# Nanobody substitutions against a Plantibacter Ig domain-containing protein

The target is a bacterial Ig domain-containing protein from Plantibacter, possibly a single domain of it.

Target sequence: MSDRTRPTWQYVGILLIVSSALVGCTGPDAPSPSPTTSTLAPGNESTAKGEDPTPIPPEAVLVFATVDADGAAVSASAYVAGVIENGGTCTFTFSAGDAVVTAEAEGLADRATTSCGTVQVPIDQFTSGPWSASVSYTSATISELVSASSPLEIP

Starting nanobody, numbered sequentially along the chain: QVQLVESGGGLVQPGGSLRLSCAASGFSFRIVFMGWYRQAPGKQRELVARFFRSGRTTYADSVKGRFTISGDNAKNTVYLQMNSLKPEDTAVYYCNALVIDLDSDGDLSLYWGQGTQVTVSS

Predicted complex (target, then binder):
């Protein structure tokens, strides 16, 4: 695993609703309120309520599906965001009309995602022309996730 | 190394409409979702809507039925159509994007735009 350039995130310290939130069990009457100045810098933020990062719903993402440079195979790669686990199954599906080609890979937990790795399918399984590629993912905890389709042109 | 460019904000009368757009550009990434947050003066930033690469959408309750999020995966662009605008919708609207970073073995990275002002005032 290469730990190269990471995107720069600015983490502004979590702004709690005023420290007196711990003291706020005493119900204040309707005093003249100081306006709550919530000057939040851009970036990730977390509050005690409502503004906490929502969990990322699981989402299968096809990264690419292309004919290899030497023309001998189609390569495709995918990740599953929002779930990190081993033992699921990624199924790459390529279709053109009635023609269907599939390839499977085991999903492997990675630091931030479940990886489907990269599959290769020999070019002789494809007819020339326009195809569509997608990936689906299933596991003990996920019934099925299906990615958006991407076009794939076979020479 | 993803950049988000927002446009479409402005001043509008109550009941009016605006359309926001946000395009993601850069190298070595794939979108998981793009979305909109907003921050009104004196309030915390809140989620407005998300558009997932799969086509799924989610909305905050306060905007359901009035706002529609849509996207064009080929252009890495999301749009927010805002109808029946109310003074309460006045805020800075921020685009964000969660991406898979292909240079770091599929890590997730969250990017924010600089914001665009929407003002609804009679």
């Amino acid at each position: 695993m290469s730990d190269r350039t990471r995107p720069t995130w600015q983490y502004v310290g979590i702004l709690l609703i005023v420290s007196s939130a711990l003291v706020g069990c005493t119900g204040p009457d309707a005093p003249s309120p100081s306006p709550t100045t919530s000057t939040l810098a851009p970036g990730n933020e977390s509050t005690a309520k409502g503004e906490d990062p929502t969990p990322i719903p699981p989402e299968a993402v096809l990264v690419f599906a292309t004919v290899d440079a030497d023309g001998a195979a189609v390569s495709a790669s995918a990740y599953v965001a929002g779930v990190i686990e081993n033992g699921g199954t990624c199924t790459f599906t390529f279709s053109a009309g009635d023609a269907v080609v599939t390839a499977e890979a085991e999903g492997l937990a990675d630091r931030a995602t479940t990886s489907c790795g990269t599959v290769q399918v020999p070019i002789d399984q494809f007819t020339s022309g326009p195809w569509s590629a997608s990936v689906s993912y299933t596991s003990a905890t996920i019934s099925e996730l299906v990615s958006a389709s991407s076009p794939l042109e076979i020479p | 190394q993803v950049q988000l460019v927002e446009s479409g904000g402005g001043l509008v009368q109550p009941g009016g409409s605006l359309r926001l757009s946000c395009a993601a550009s850069g190298f070595s990434f794939r979108i998981v979702f793009m979305g909109w947050y907003r921050q009104a003066p004196g309030k915390q930033r809140e989620l407005v809507a998300r558009f997932f690469r799969s086509g799924r959408t989610t909305y905050a309750d306060s905007v359901k039925g009035r706002f529609t999020i849509s996207g064009d995966n080929a252009k890495n662009t999301v749009y927010l159509q805002m109808n029946s605008l109310k003074p309460e919708d006045t805020a800075v609207y921020y685009c964000n994007a969660l991406v898979i970073d292909l240079d770091s073995d599929g890590d997730l990275s969250l990017y924010w735009g600089q914001g665009t002002q929407v003002t609804v005032s009679s």

All structures and outcomes here are computed predictions, not measurements.

## Round 1

The binder's Leu110, in CDR3, has no lasting contact with the target. What happens on changing Leu110 to Phe?

Result: The substitution is predicted to be advantageous, and this design becomes the current lead. The pose shifts, and Phe110 lies against target Glu51, Asp52 and Ile56, with a backbone-to-backbone hydrogen bond to Gly50. The binder's Ser104 also gains a backbone hydrogen bond to target Arg111. The broad ring probably reaches surface that leucine misses.

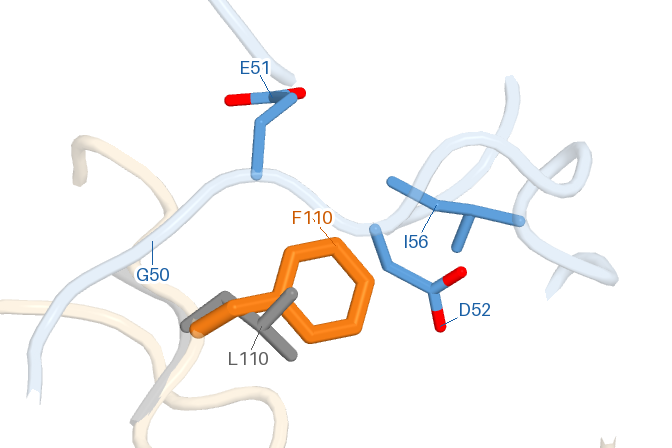
Leu110 to Phe beside Gly50, Glu51, Asp52 and Ile56, with the old side chain gray, the new one orange and target residues blue. The close-ups each come from a single predicted structure, whose polar contacts are dashed; the text follows the consensus of the predictions, so the two can differ.

## Round 2

Leu102, in the binder's CDR3, rests against target Val63. How does Leu102 to Thr fare?

Result: A large loss is predicted, with no reliable placement of the nanobody. Shorter and more polar, threonine probably covers the valine poorly.

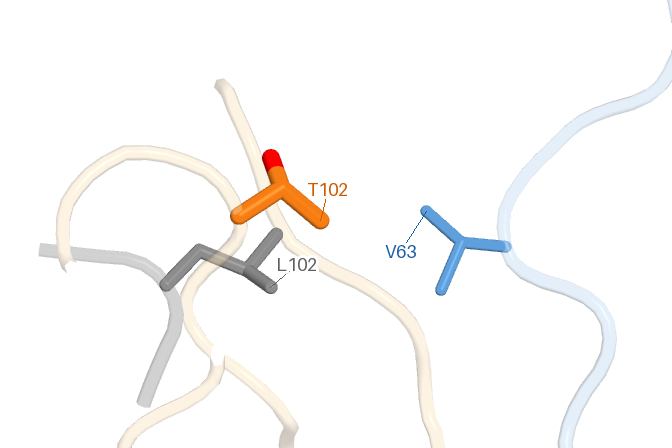
Leu102 to Thr, with target Val63.

## Round 3

In CDR2, the binder's Ser54 hydrogen-bonds to target Glu59 through both backbone and side chain. What follows from Ser54 to His?

Result: This is predicted to be very harmful, leaving the binding mode uncertain. A ring probably cannot reproduce the close hydrogen bond of serine's hydroxyl.

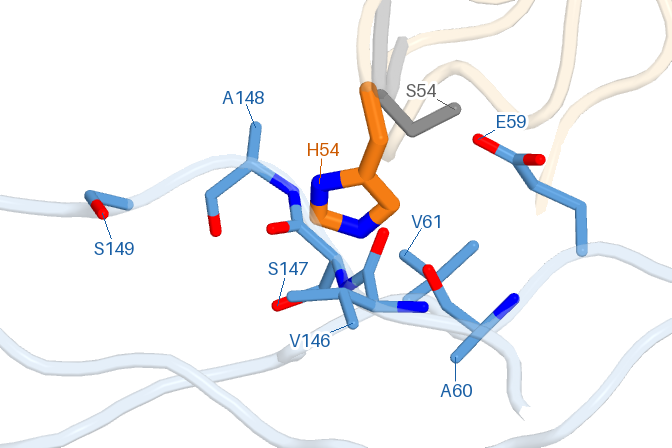
Ser54 to His, with target residues including Glu59 and Ser147.

## Round 4

The binder's Phe27, in CDR1, makes no persistent target contact. What is the effect of Phe27 to Met?

Result: The predicted loss is large, and no convincing complex emerges. Contacts do not explain this, though the ring may support CDR1's shape.

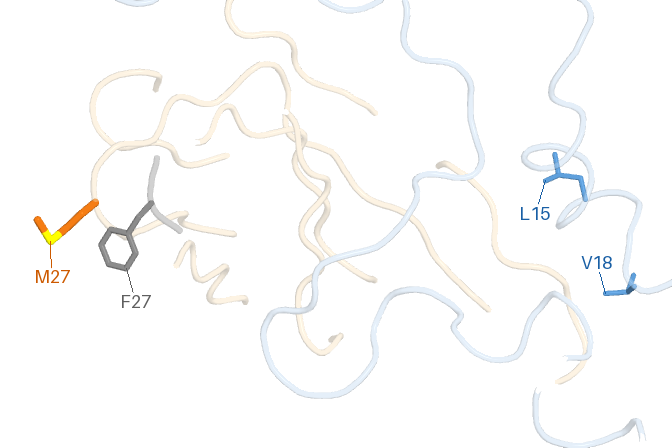
Phe27 to Met, with target Leu15 and Val18.

## Round 5

Leu108, in the binder's CDR3, nestles against target Ala81, Ala112 and Thr113. How does Leu108 to Val compare?

Result: Valine is predicted to be highly damaging, and the docking becomes unreliable. It is also hydrophobic, so the patch seems to depend on leucine's particular shape.

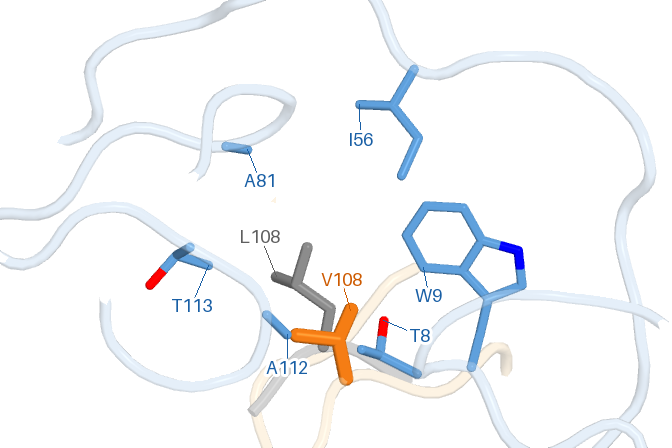
Leu108 to Val, with target residues including Ala81, Ala112 and Thr113.

## Round 6

The binder's Arg50, in CDR2, only grazes target Pro57. What does Arg50 to Leu do?

Result: It brings a large predicted loss and no dependable pose. So faint a contact hardly explains this, though arginine's length or charge may help organize neighboring residues.

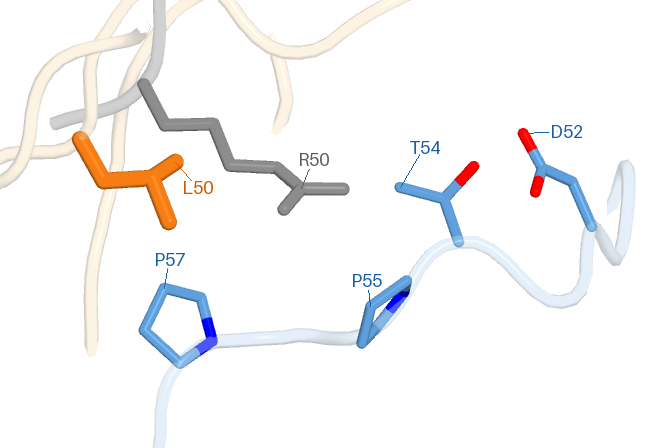
Arg50 to Leu, with target Asp52, Thr54, Pro55 and Pro57.

## Round 7

Phe52, in the binder's CDR2, leans on target Pro57 and Glu59. What comes of Phe52 to Trp?

Result: Tryptophan is predicted to be very harmful, with no credible bound arrangement. Aromatic rings generally suit proline, but the double ring may be too bulky here.

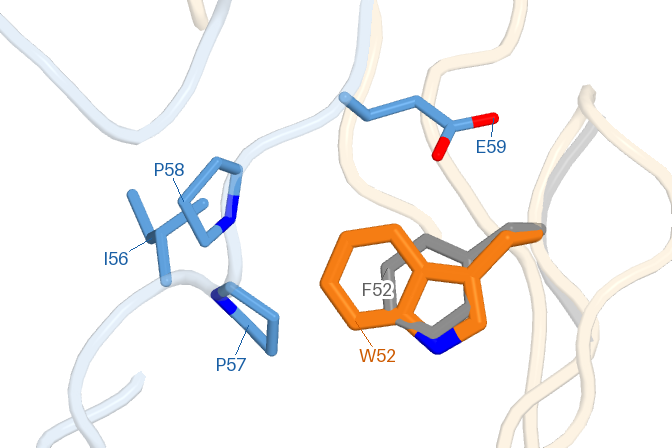
Phe52 to Trp, with target Ile56, Pro57, Pro58 and Glu59.

## Round 8

The binder's Arg56, in CDR2, forms a salt bridge with target Glu59 and a hydrogen bond to the Pro58 backbone. How does Arg56 to His perform?

Result: A large predicted loss follows, and the pose is in doubt. Histidine, shorter and mostly neutral, probably cannot replace either interaction.

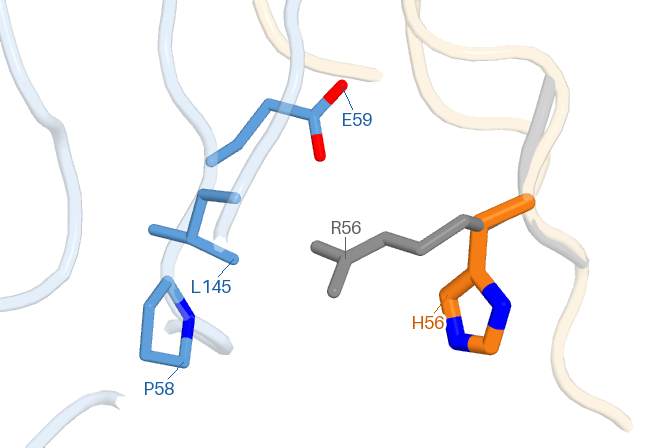
Arg56 to His, with target Pro58, Glu59 and Leu145.

## Round 9

The current lead retains Phe27 in CDR1, without a stable target contact. What about Phe27 to Arg?

Result: This too is predicted to be highly damaging, yielding no trustworthy complex. Contacts again offer no explanation, but losses with both nonpolar and charged replacements suggest a structural role for the ring.

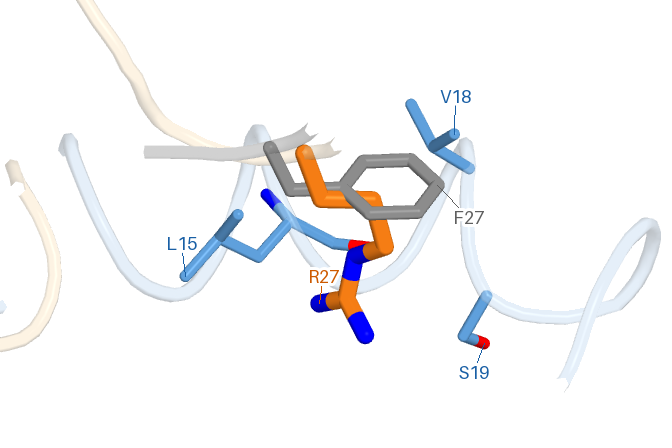
Phe27 to Arg, with target Leu15, Val18 and Ser19.

## Round 10

The binder's Leu108 still meets target Ala81, Ala112 and Thr113. What happens with Leu108 to Phe?

Result: The prediction is a large loss, with the nanobody's position unresolved. Both a smaller and a larger hydrophobic residue fare badly, suggesting a closely fitted site.

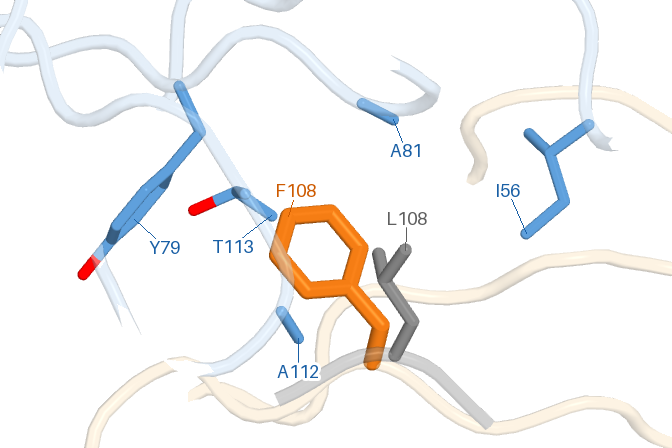
Leu108 to Phe, with target Ile56, Tyr79, Ala81, Ala112 and Thr113.

## Round 11

The binder's Ser54 retains both hydrogen bonds to target Glu59. How does Ser54 to Gly turn out?

Result: Glycine is predicted to be very harmful, and no clear binding mode remains. It adds flexibility and, like histidine, lacks the hydroxyl, which is probably what this position needs.

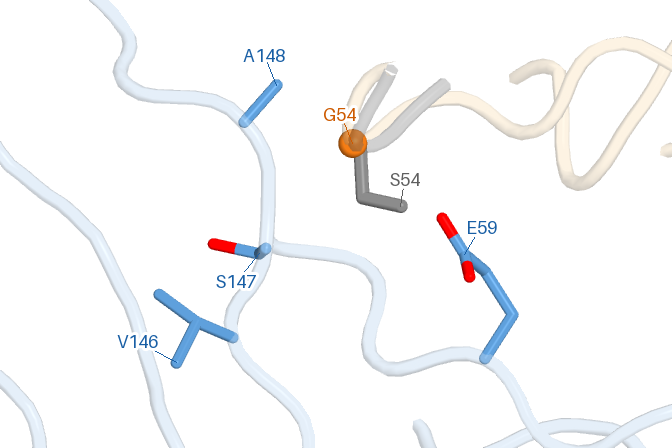
Ser54 to Gly, with target Glu59, Val146, Ser147 and Ala148.

## Round 12

Val32, in the binder's CDR1, sits against target Glu59 and Ala81. What is expected from Val32 to Leu?

Result: The predicted loss is large, with no well-defined complex. The longer side chain may crowd the target.

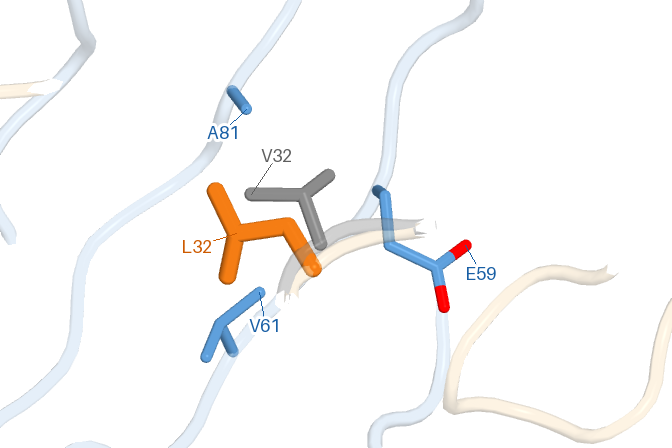
Val32 to Leu, with target Glu59, Val61 and Ala81.

## Round 13

The binder's Asp105, in CDR3, lies near target Asp110, which is also negatively charged. What does Asp105 to Pro do?

Result: There is a predicted gain, and the current lead now carries Pro105 along with Phe110. The pose shifts and Pro105 meets target Tyr79, while the binder's Ile100 loses that contact. Binder Phe33 and Arg50 settle against target Pro57, and Ser104 bonds to target Arg111 through its side chain instead of its backbone. Relief of repulsion, a stiffer loop and proline's fit against an aromatic ring may all contribute.

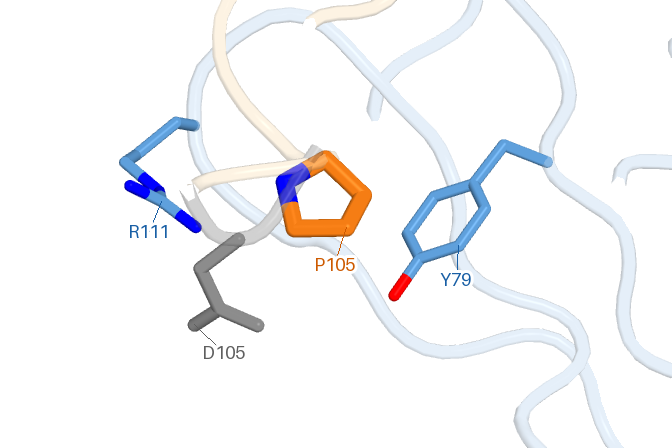
Asp105 to Pro, with target Tyr79 and Arg111.

## Round 14

The binder's Leu108 now touches target Ile56 as well as Ala81, Ala112 and Thr113. How does Leu108 to Met fare?

Result: Methionine is predicted to be highly damaging. It keeps the other three contacts but misses Ile56, and binder Phe33 and Arg50 lose target Pro57. As with valine and phenylalanine, hydrophobicity apparently cannot make up for a different shape.

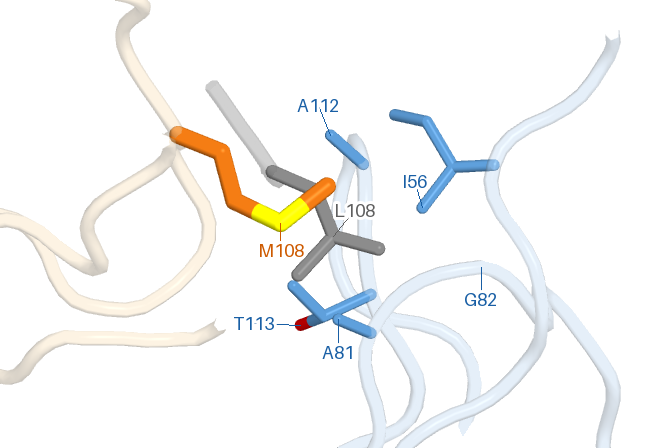
Leu108 to Met, with target Ile56, Ala81, Gly82, Ala112 and Thr113.

## Round 15

Phe29, in the binder's CDR1, has no consistent target contact. What follows from Phe29 to Gly?

Result: The substitution is predicted to be harmful. The pose shifts, and Gly29 just brushes target Val63. Binder Arg30 gains contact with target Val61 and a hydrogen bond to the Leu62 backbone, but Phe33 and Arg50 leave target Pro57. Removing the ring may loosen CDR1.

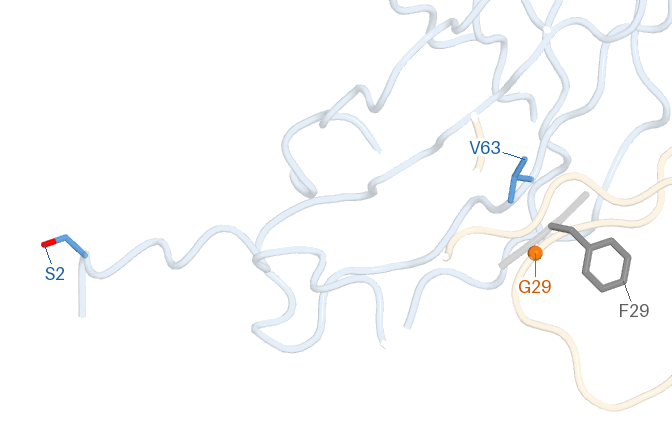
Phe29 to Gly, with target Ser2 and Val63.

## Round 16

In the current lead, Val32 contacts target Glu59, Val61 and Ala81. What is the effect of Val32 to Ala?

Result: Alanine is predicted to be helpful and joins Phe110 and Pro105 in the current lead. Ala32 touches only Glu59. The pose shifts, with binder Ser54 reaching target Ser147 and binder Leu98 leaving target Ile56. Together with the loss for leucine, this suggests a tight spot where less bulk lets the nanobody seat better.

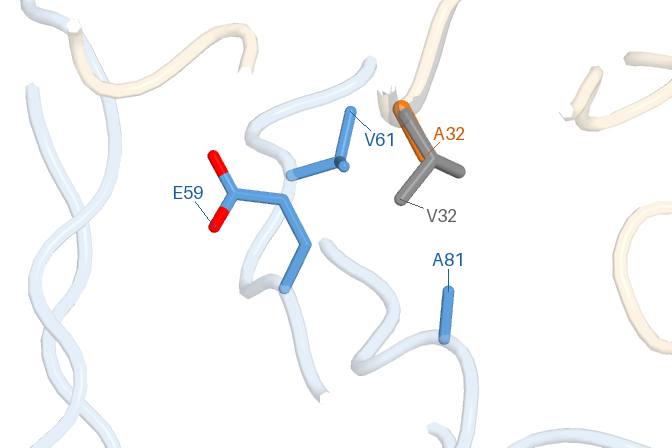
Val32 to Ala, with target Glu59, Val61 and Ala81.

## Round 17

The binder's Asp107, in CDR3, lies against target Arg111 and forms a salt bridge with it. How does Asp107 to Thr compare?

Result: A large loss is predicted, without a reliable pose. Neutral threonine cannot make the salt bridge, which probably anchors this part of CDR3.

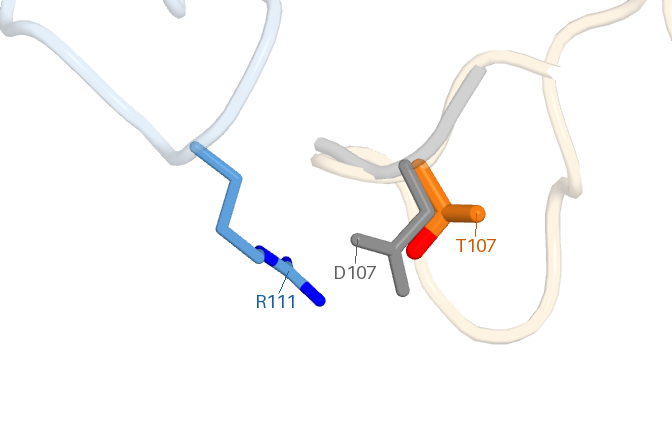
Asp107 to Thr, with target Arg111.

## The final design

The best design overall comes from round 16 and combines Leu110 to Phe, Asp105 to Pro and Val32 to Ala. It shows a large predicted gain over the starting nanobody, and its interface is modelled with confidence.

Final sequence: QVQLVESGGGLVQPGGSLRLSCAASGFSFRIAFMGWYRQAPGKQRELVARFFRSGRTTYADSVKGRFTISGDNAKNTVYLQMNSLKPEDTAVYYCNALVIDLDSPGDLSFYWGQGTQVTVSS

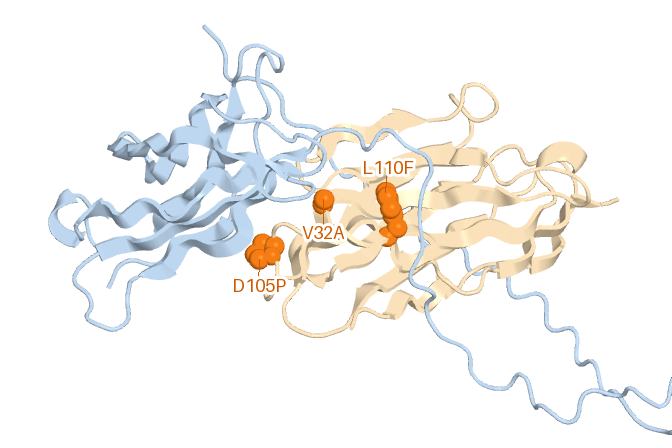
The final complex, with the target pale blue, the binder pale orange and the substituted side chains as orange spheres.

## What this target wants

The predictions favor a polar anchor at each of two charged target residues. Glu59 takes the binder's small hydroxyl at Ser54 and long cation at Arg56, plus backbone hydrogen bonds from Arg53 and Ser54. Arg111 pairs with the binder's acidic Asp107 and accepts Ser104 as a hydrogen-bond partner.

Around these anchors, the predictions favor closely fitted nonpolar side chains on the binder: Phe52 against target Pro57, Leu102 against Val63, Leu108 against Ala81, Ala112 and Thr113, Phe110 against Ile56, and Pro105 against Tyr79. Binder position 32 does best with small alanine.

They disfavor extra bulk at binder positions 32 and 52, replacing Leu108 even with similar residues, removing the anchoring groups, and probably an acid near target Asp110. They also favor keeping the binder's Phe27, Phe29 and Arg50, whose sparse or absent target contacts understate their apparent importance.